User: The target is a protein-tyrosine-phosphatase from the PVC group.

Target sequence: MPKKRILFLCTGNVCRSPMAEYLLRDRLGRDSGWDVESAGLSTCNGMPASGAAIIALRELNIDMKAHLSRPVSRELVDSASLIVVMTASHLTQLRAMYPLVVEKSFLLKSFTPNGRGGDVEDPIGASVEVYCGIRDEIEEALPELISFVKSLESE

Starting minibinder sequence: MLTPEEERRKRELERELRREIARMPRRWRRRIALAVFRAKHRLLRRFPEDEELLREAAYEVLERLEAEA

In silico complex, binder last:
Amino acid sequence: MPKKRILFLCTGNVCRSPMAEYLLRDRLGRDSGWDVESAGLSTCNGMPASGAAIIALRELNIDMKAHLSRPVSRELVDSASLIVVMTASHLTQLRAMYPLVVEKSFLLKSFTPNGRGGDVEDPIGASVEVYCGIRDEIEEALPELISFVKSLESE
Amino acid sequence: MLTPEEERRKRELERELRREIARMPRRWRRRIALAVFRAKHRLLRRFPEDEELLREAAYEVLERLEAEA
């Protein structure tokens, strides 16, 4: 049985992609049959999530303190069923690095209710309020992403 | 390089992909890349032995549908 895995990517894997990972994992629940993970396109192993991201998710009673950054790898992209990135630039970079993922990689905001796309901008150096706004942008896409993921298995 | 038999099979898979897409709710069909991905995933469950050909067929269907849009 193939692994069912969703991989979120951003640049550093310390704010946007780990917030998406923890939010989606929380919404899907333990029995969904999907693993949710994240990684970074340009980062090192072992960096904690940014403090502002941790605060932003704590408001929703989600603890992301265990998160440690990691770089994307061939193994991660090959094992992923679906890859979701935060910006169009991420998508271009990912596909240049791993051309075979074109058919399974998408912008997060492709899953917003109107489906128009767009970027989740890097909040680096901004206030906790900006990080909460980024969290809310990510959350706006999750209902349609969840519906899409469940539709892969129906029937 | 595909053999003639593989080319024939790929074209069959392309037709099946379009059929799957046509059955989808409008909200997914309007998002061509997502529609093709979903169709491919569902056909892969039915025809796991065709994974490579199905990947190629999905790429062809995606390109055609985007050119038609």

Expert: Every structure and binding outcome here is a computer prediction, not a measurement.

User: What's the predicted effect of the binder mutation Trp28Asn?

Expert: Negative. It trades a large aromatic side chain in the binder's second helix for a small polar one. Neither version settles into a reliable position on the target, so contacts can't explain the drop. The starting design remains the baseline.

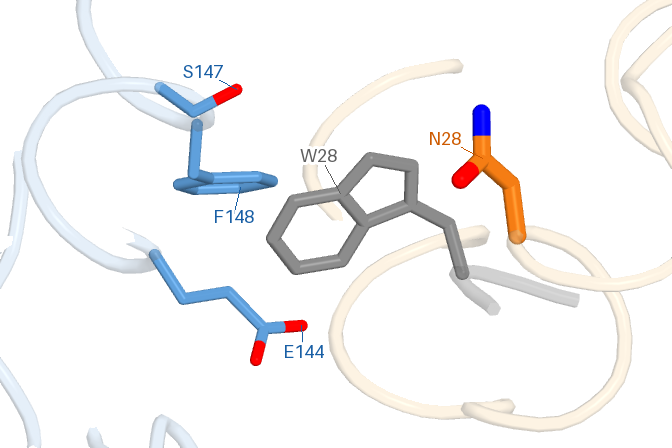
Trp28Asn near target Glu144, Ser147 and Phe148, with the old side chain gray, the new one orange and target residues blue. The close-ups each come from a single predicted structure, whose polar contacts are dashed; a bond that most other predictions lack is treated as absent in the text.

User: Are Leu34Gln and Phe37Tyr together expected to enhance or reduce affinity?

Expert: They're expected to enhance it, and both enter the baseline. The binder now docks convincingly, with these third-helix residues at the interface. Gln34 lies against target Phe106, Phe111 and Phe148 and hydrogen-bonds to the backbone of Ser110. Tyr37 nestles among target Leu82, Lys104, Phe106, Phe148 and Leu152 and hydrogen-bonds to the backbone of Ser81.

Each mutation adds a polar group that may anchor the helix at the edge of a greasy patch, though their contributions can't be separated.

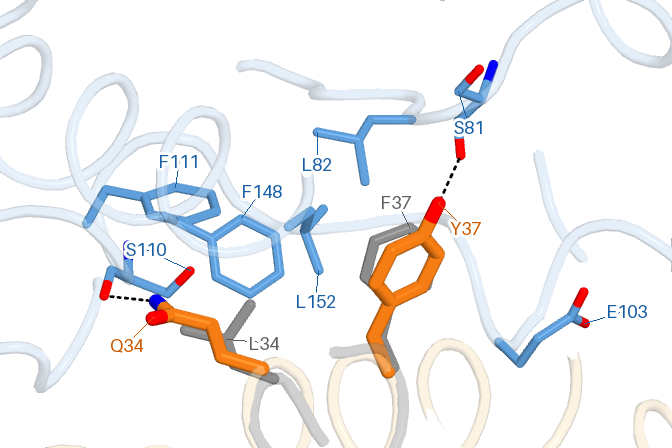
Leu34Gln and Phe37Tyr with target Ser81, Leu82, Ser110, Phe111, Phe148 and Leu152.

User: How does Ala33Gly stack up against the baseline on predicted binding?

Expert: Roughly level, so Ala33 stays. Its methyl group, early in the third helix, rests on target Phe106, which glycine only grazes. That small contact seems to contribute little.

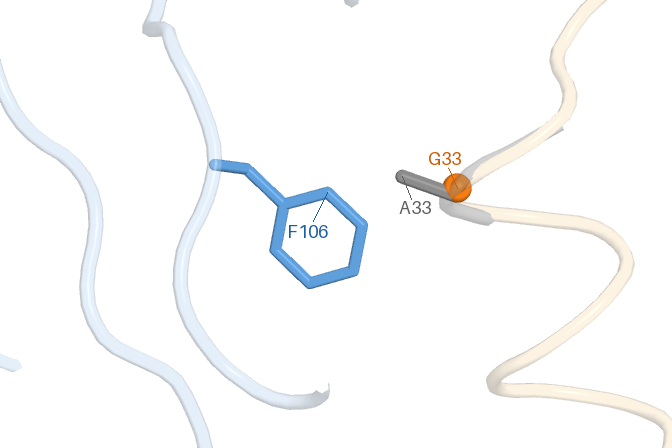
Ala33Gly beside target Phe106.

User: Can you tell me whether Tyr59Lys improves or worsens modelled binding?

Expert: It improves it, and Lys59 joins the baseline. Both side chains reach from the fourth helix to target Val102, so the contacts don't explain the gain. Lysine's slender, flexible chain may fit there more easily than a rigid ring.

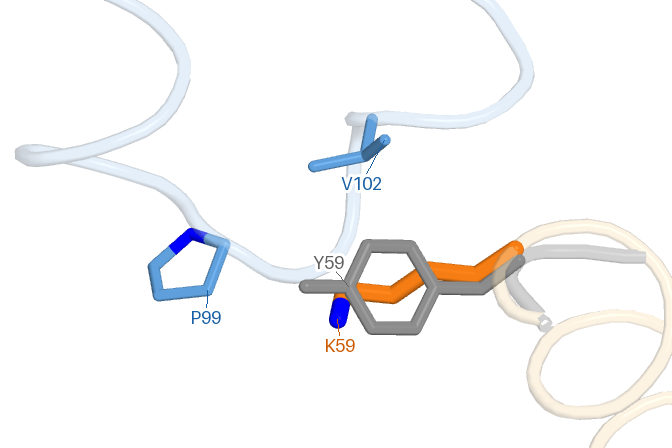
Tyr59Lys near target Pro99 and Val102.

User: What effect are Arg42Tyr and Leu62Thr predicted to have together?

Expert: Strongly negative, so neither is kept. In the baseline, Arg42 on the third helix forms a salt bridge with target Glu155, and Leu62 on the fourth touches target Val102. The variant has no dependable docking position. Tyrosine removes the charge and threonine is smaller and more polar than leucine; either could be responsible.

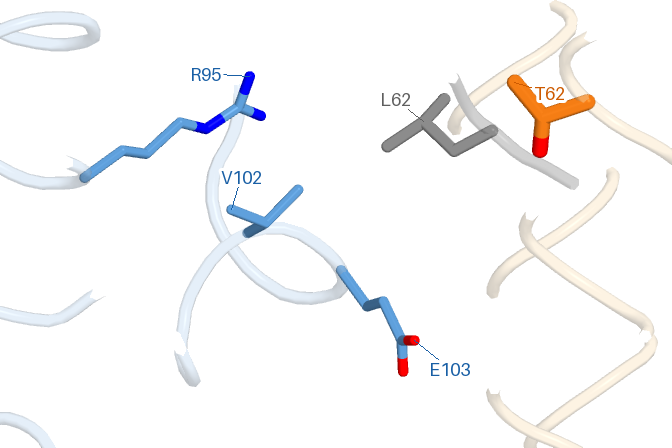
Leu62Thr near target Arg95, Val102 and Glu103.

User: Should Gln34Ile be affinity-enhancing or affinity-reducing?

Expert: It's expected to be sharply reducing, and Gln34 stays. Glutamine combines contact with the target's phenylalanines and a hydrogen bond to its Ser110 backbone. With isoleucine, whose side chain can't make that bond, the docking becomes uncertain. The starting design's leucine couldn't make it either, which suggests that hydrophobicity alone isn't enough here.

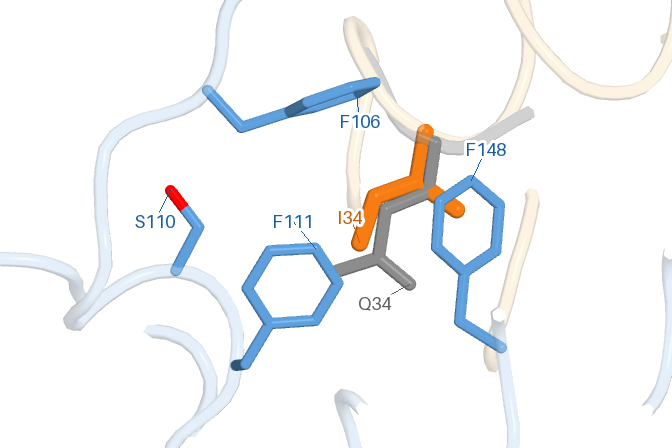
Gln34Ile with target Phe106, Ser110, Phe111 and Phe148.

User: Where does Arg31Leu stand against the baseline in the predictions?

Expert: Behind it, so it is dropped. From the loop before the binder's third helix, Arg31 hydrogen-bonds to the backbone of target Ser110, Thr112 and Pro113. Leucine just rests against target Gly115. Exposed backbone oxygens probably suit arginine's long reach and hydrogen-bond donors better than a hydrocarbon.

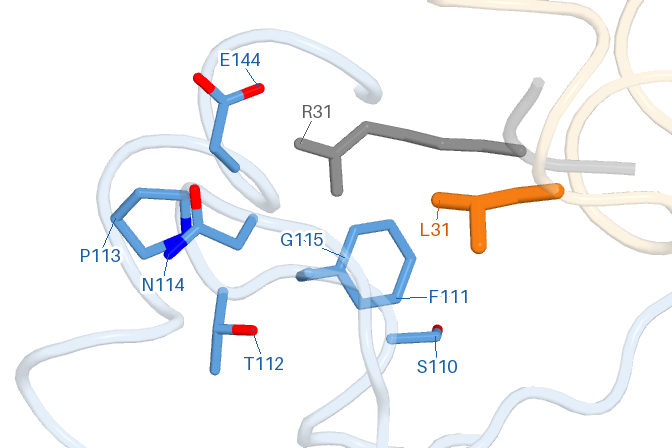
Arg31Leu with target Ser110, Thr112, Pro113 and Gly115.

User: Does Lys40Tyr make predicted binding better or worse?

Expert: Much worse, and the baseline holds. Lys40, in the third helix, lies along target Glu103 and forms a salt bridge with it. Tyrosine brings bulk without positive charge, and the binder no longer has a well-defined placement. The lost charge pairing is a likely cause.

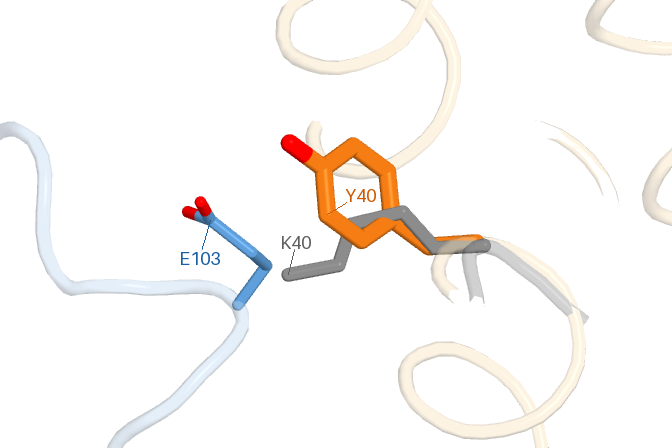
Lys40Tyr beside target Glu103.

User: And the predicted effect of combining Arg38Val with Lys40Tyr?

Expert: Very negative; both are discarded. Arg38, also in the third helix, lies against target Phe148 and hydrogen-bonds to Ser151. Valine is short and nonpolar, and Lys40's bridge to target Glu103 is forfeited too. No convincing complex emerges, but Lys40Tyr does that by itself, so this says little about position 38.

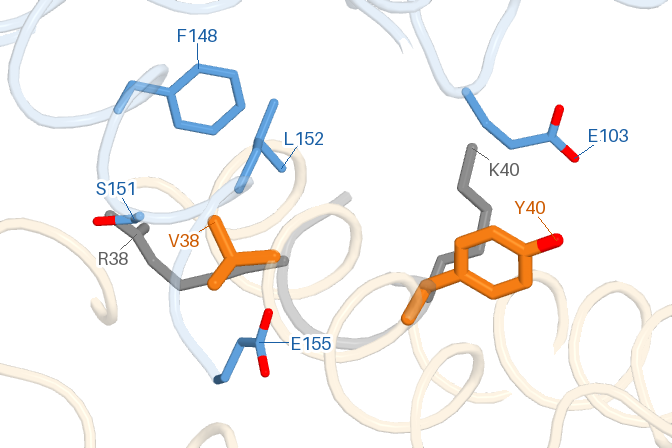
Arg38Val and Lys40Tyr with target Glu103, Phe148 and Ser151.

User: Would you expect Arg38Gln with Arg45Met to raise or lower affinity?

Expert: The prediction is a steep fall, so both arginines stay. Besides Arg38's contacts with target Phe148 and Ser151, the baseline has Arg45, farther along the same helix, touching target Glu155 and hydrogen-bonding to its backbone. The variant's position is unresolved. Removing positive charge near the target's acidic end may matter, but neither mutation can be singled out.

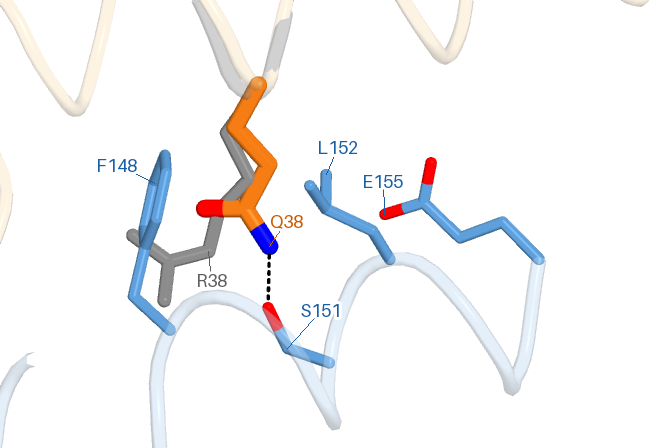
Arg38Gln with target Phe148, Ser151, Leu152 and Glu155.

User: How does Lys40Met compare with the baseline on computed binding?

Expert: Far behind it, and Lys40 remains. Methionine is long and flexible like lysine, but can't form the salt bridge with target Glu103, and the docking again becomes unreliable. Since both a ring and a slim neutral chain fare badly, charge looks more important here than shape.

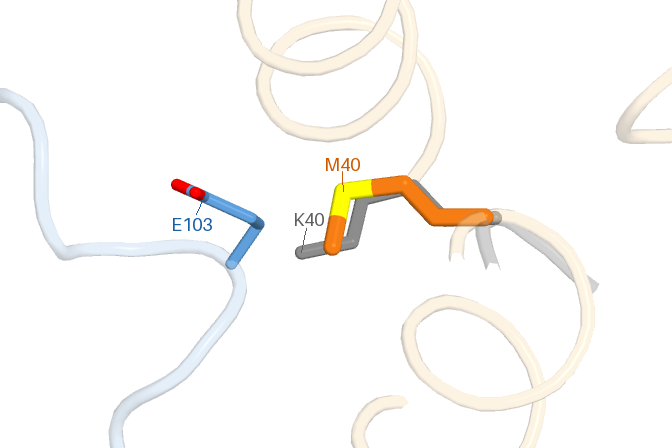
Lys40Met beside target Glu103.

User: Do Gln34Arg, Arg38Glu and Lys59His together improve or worsen predicted binding?

Expert: They worsen it greatly, and none is carried forward. They replace the binder's glutamine bonded to target Ser110, reverse the charge beside target Phe148 and Ser151, and put a ring next to target Val102. The binder finds no clear resting place, and any of these changes could be why.

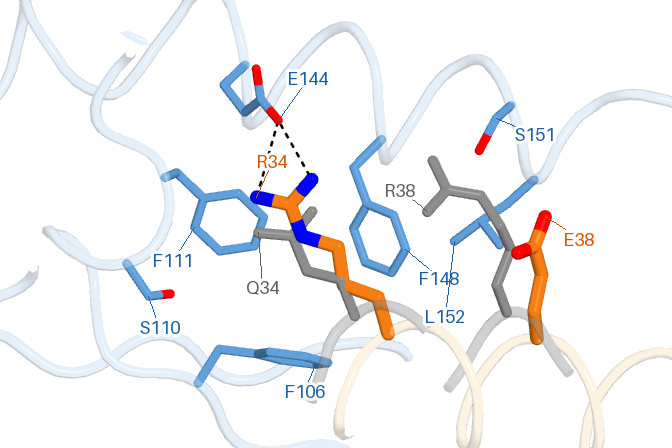
Gln34Arg and Arg38Glu with target Phe106, Ser110, Phe111, Phe148 and Ser151.

User: What's the modelled effect of Arg30Lys, Tyr37Leu and Arg55His?

Expert: Heavily negative, leaving the baseline unchanged. There, Arg30 in the second helix hydrogen-bonds to the backbone of target Asn114, Tyr37 fills the hydrophobic patch, and Arg55 in the fourth helix touches target Glu103. The variant can't be placed with confidence. Losing tyrosine's ring and its bond to target Ser81 is a plausible cause, but this step doesn't isolate it.

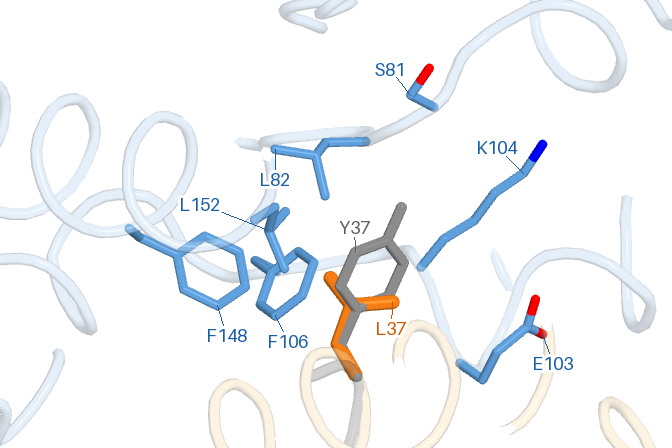
Tyr37Leu, laid onto the earlier design's pose, with target Ser81, Leu82, Phe106, Phe148 and Leu152.

User: Is Lys40Pro with Leu62Met expected to enhance or reduce affinity?

Expert: To reduce it severely, so both are left out. The baseline's contacts with target Glu103 and Val102 give way to an uncertain arrangement. Proline removes the salt bridge and may also kink the third helix. With other Lys40 replacements doing so poorly alone, Met62 can't be judged.

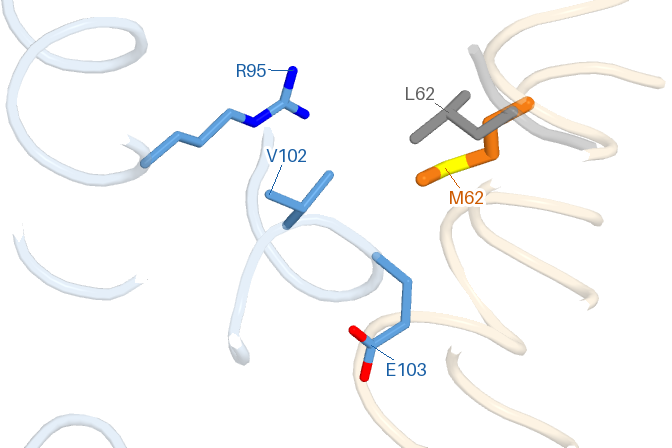
Leu62Met, laid onto the earlier design's pose, near target Arg95, Val102 and Glu103.

User: How does Ala33Pro measure up to the baseline on predicted binding?

Expert: Far ahead of it, and Pro33 is adopted. Like alanine, it rests on target Phe106, and the binder's neighboring Gln34 gains a hydrogen bond to target Ser110. Proline tends to disrupt the middle of a helix but suits its first turn. As glycine changes little here, the gain may come from proline's ring fitting against Phe106 while steadying the helix start.

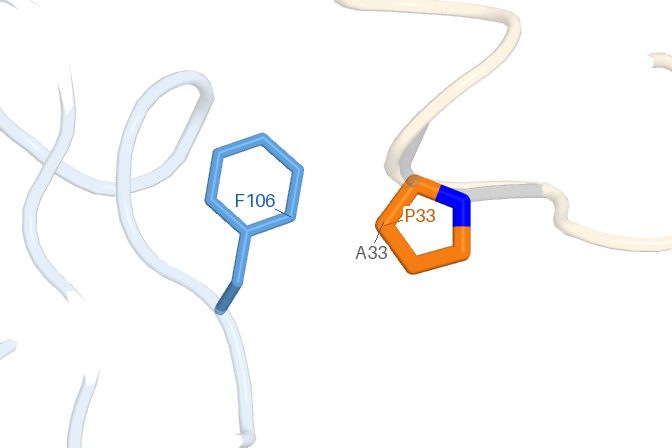
Ala33Pro beside target Phe106.

User: Is modelled binding better or worse with Arg23Lys, Glu52Arg and Leu62Val?

Expert: Better, and all three enter the baseline. Position 23 in the first helix and position 52 in the fourth make no lasting target contact before or after. Val62 sits against target Val102, whereas Leu62 by this stage only brushes Arg95, Val102 and Glu103.

Elsewhere, binder Lys59 gains contact with target Pro99, and binder Arg55 forms a salt bridge with target Glu103, though it also nears the like-charged Lys104. Binder Arg30 loses its backbone bonds to target Pro113 and Asn114, and Arg31 loses its bond to Ser110. The fourth helix may be seated better, but no single mutation can take the credit.

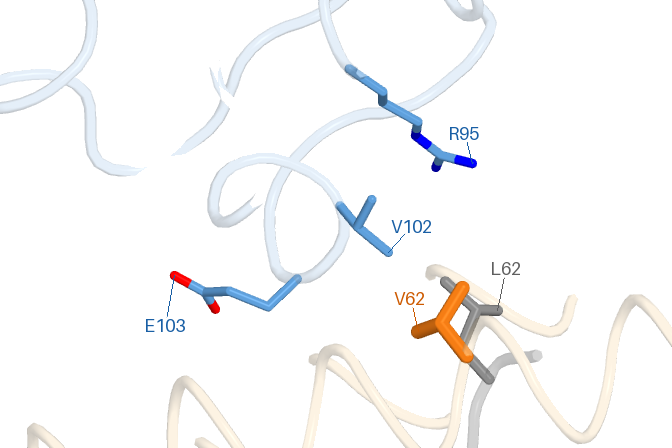
Leu62Val near target Arg95, Val102 and Glu103.

User: What's the predicted effect of Lys59Tyr?

Expert: Strongly negative, so Lys59 stays. Tyrosine touches target Pro99, Leu100 and Val102, just as lysine does. However, binder Arg55 stops resting against target Leu100 and Glu103, and binder Val62 loses target Val102. The bulky ring may hold the fourth helix away from the surface, consistent with the earlier gain from Tyr59Lys.

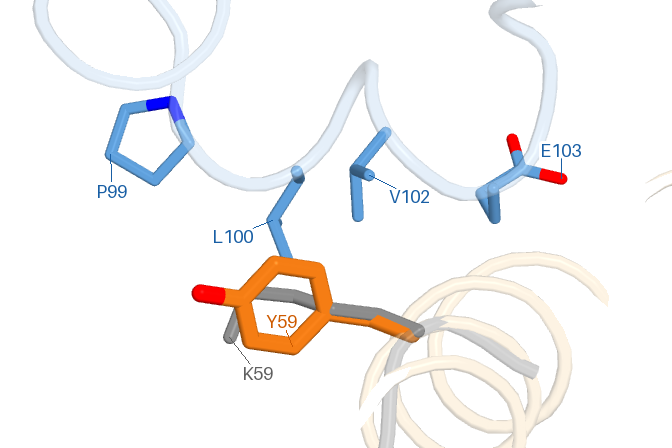
Lys59Tyr with target Pro99, Leu100, Val102 and Glu103.

User: Which design comes out best overall?

Expert: The one carrying Arg23Lys, Ala33Pro, Leu34Gln, Phe37Tyr, Glu52Arg, Tyr59Lys and Leu62Val. It is predicted to bind far better than the starting design, with a confidently modelled interface.

Its sequence: MLTPEEERRKRELERELRREIAKMPRRWRRRIPQAVYRAKHRLLRRFPEDERLLREAAKEVVERLEAEA

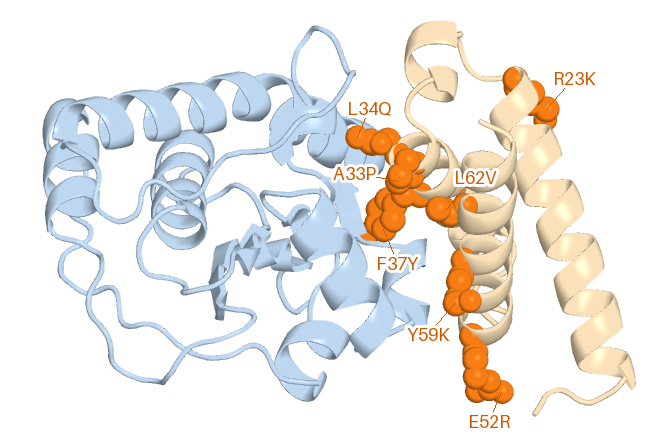
The final complex, with the target pale blue, the binder pale orange and side chains that differ from the start as orange spheres.

User: What does this target want from a binder?

Expert: The predictions favor a third helix that covers the target's hydrophobic patch around Phe106, Phe111, Phe148 and Leu152 while hydrogen-bonding at its rim. On the binder, that means proline at 33, glutamine at 34 to reach target Ser110, and tyrosine at 37 to reach the backbone of target Ser81. Binder Arg38 and His41 extend the coverage over target Phe148 and Leu152.

Around the patch, they favor long, positive side chains. The clearest case is binder Lys40, which pairs with target Glu103. Binder Arg31 bonds to the target's Thr112 backbone and pairs with its Glu144. Binder Arg42 and Arg45 engage target Glu155, though their individual importance is untested.

On the fourth helix, they favor slim or compact side chains, with Lys59 and Val62 against the target's Pro99 to Val102 stretch. These are flanked by salt bridges from binder Arg55 to target Glu103 and from binder Glu66 to target Arg95.

They argue against removing the charge at binder position 40, putting purely hydrophobic residues at 31 or 34, and placing a bulky ring such as tyrosine at 59.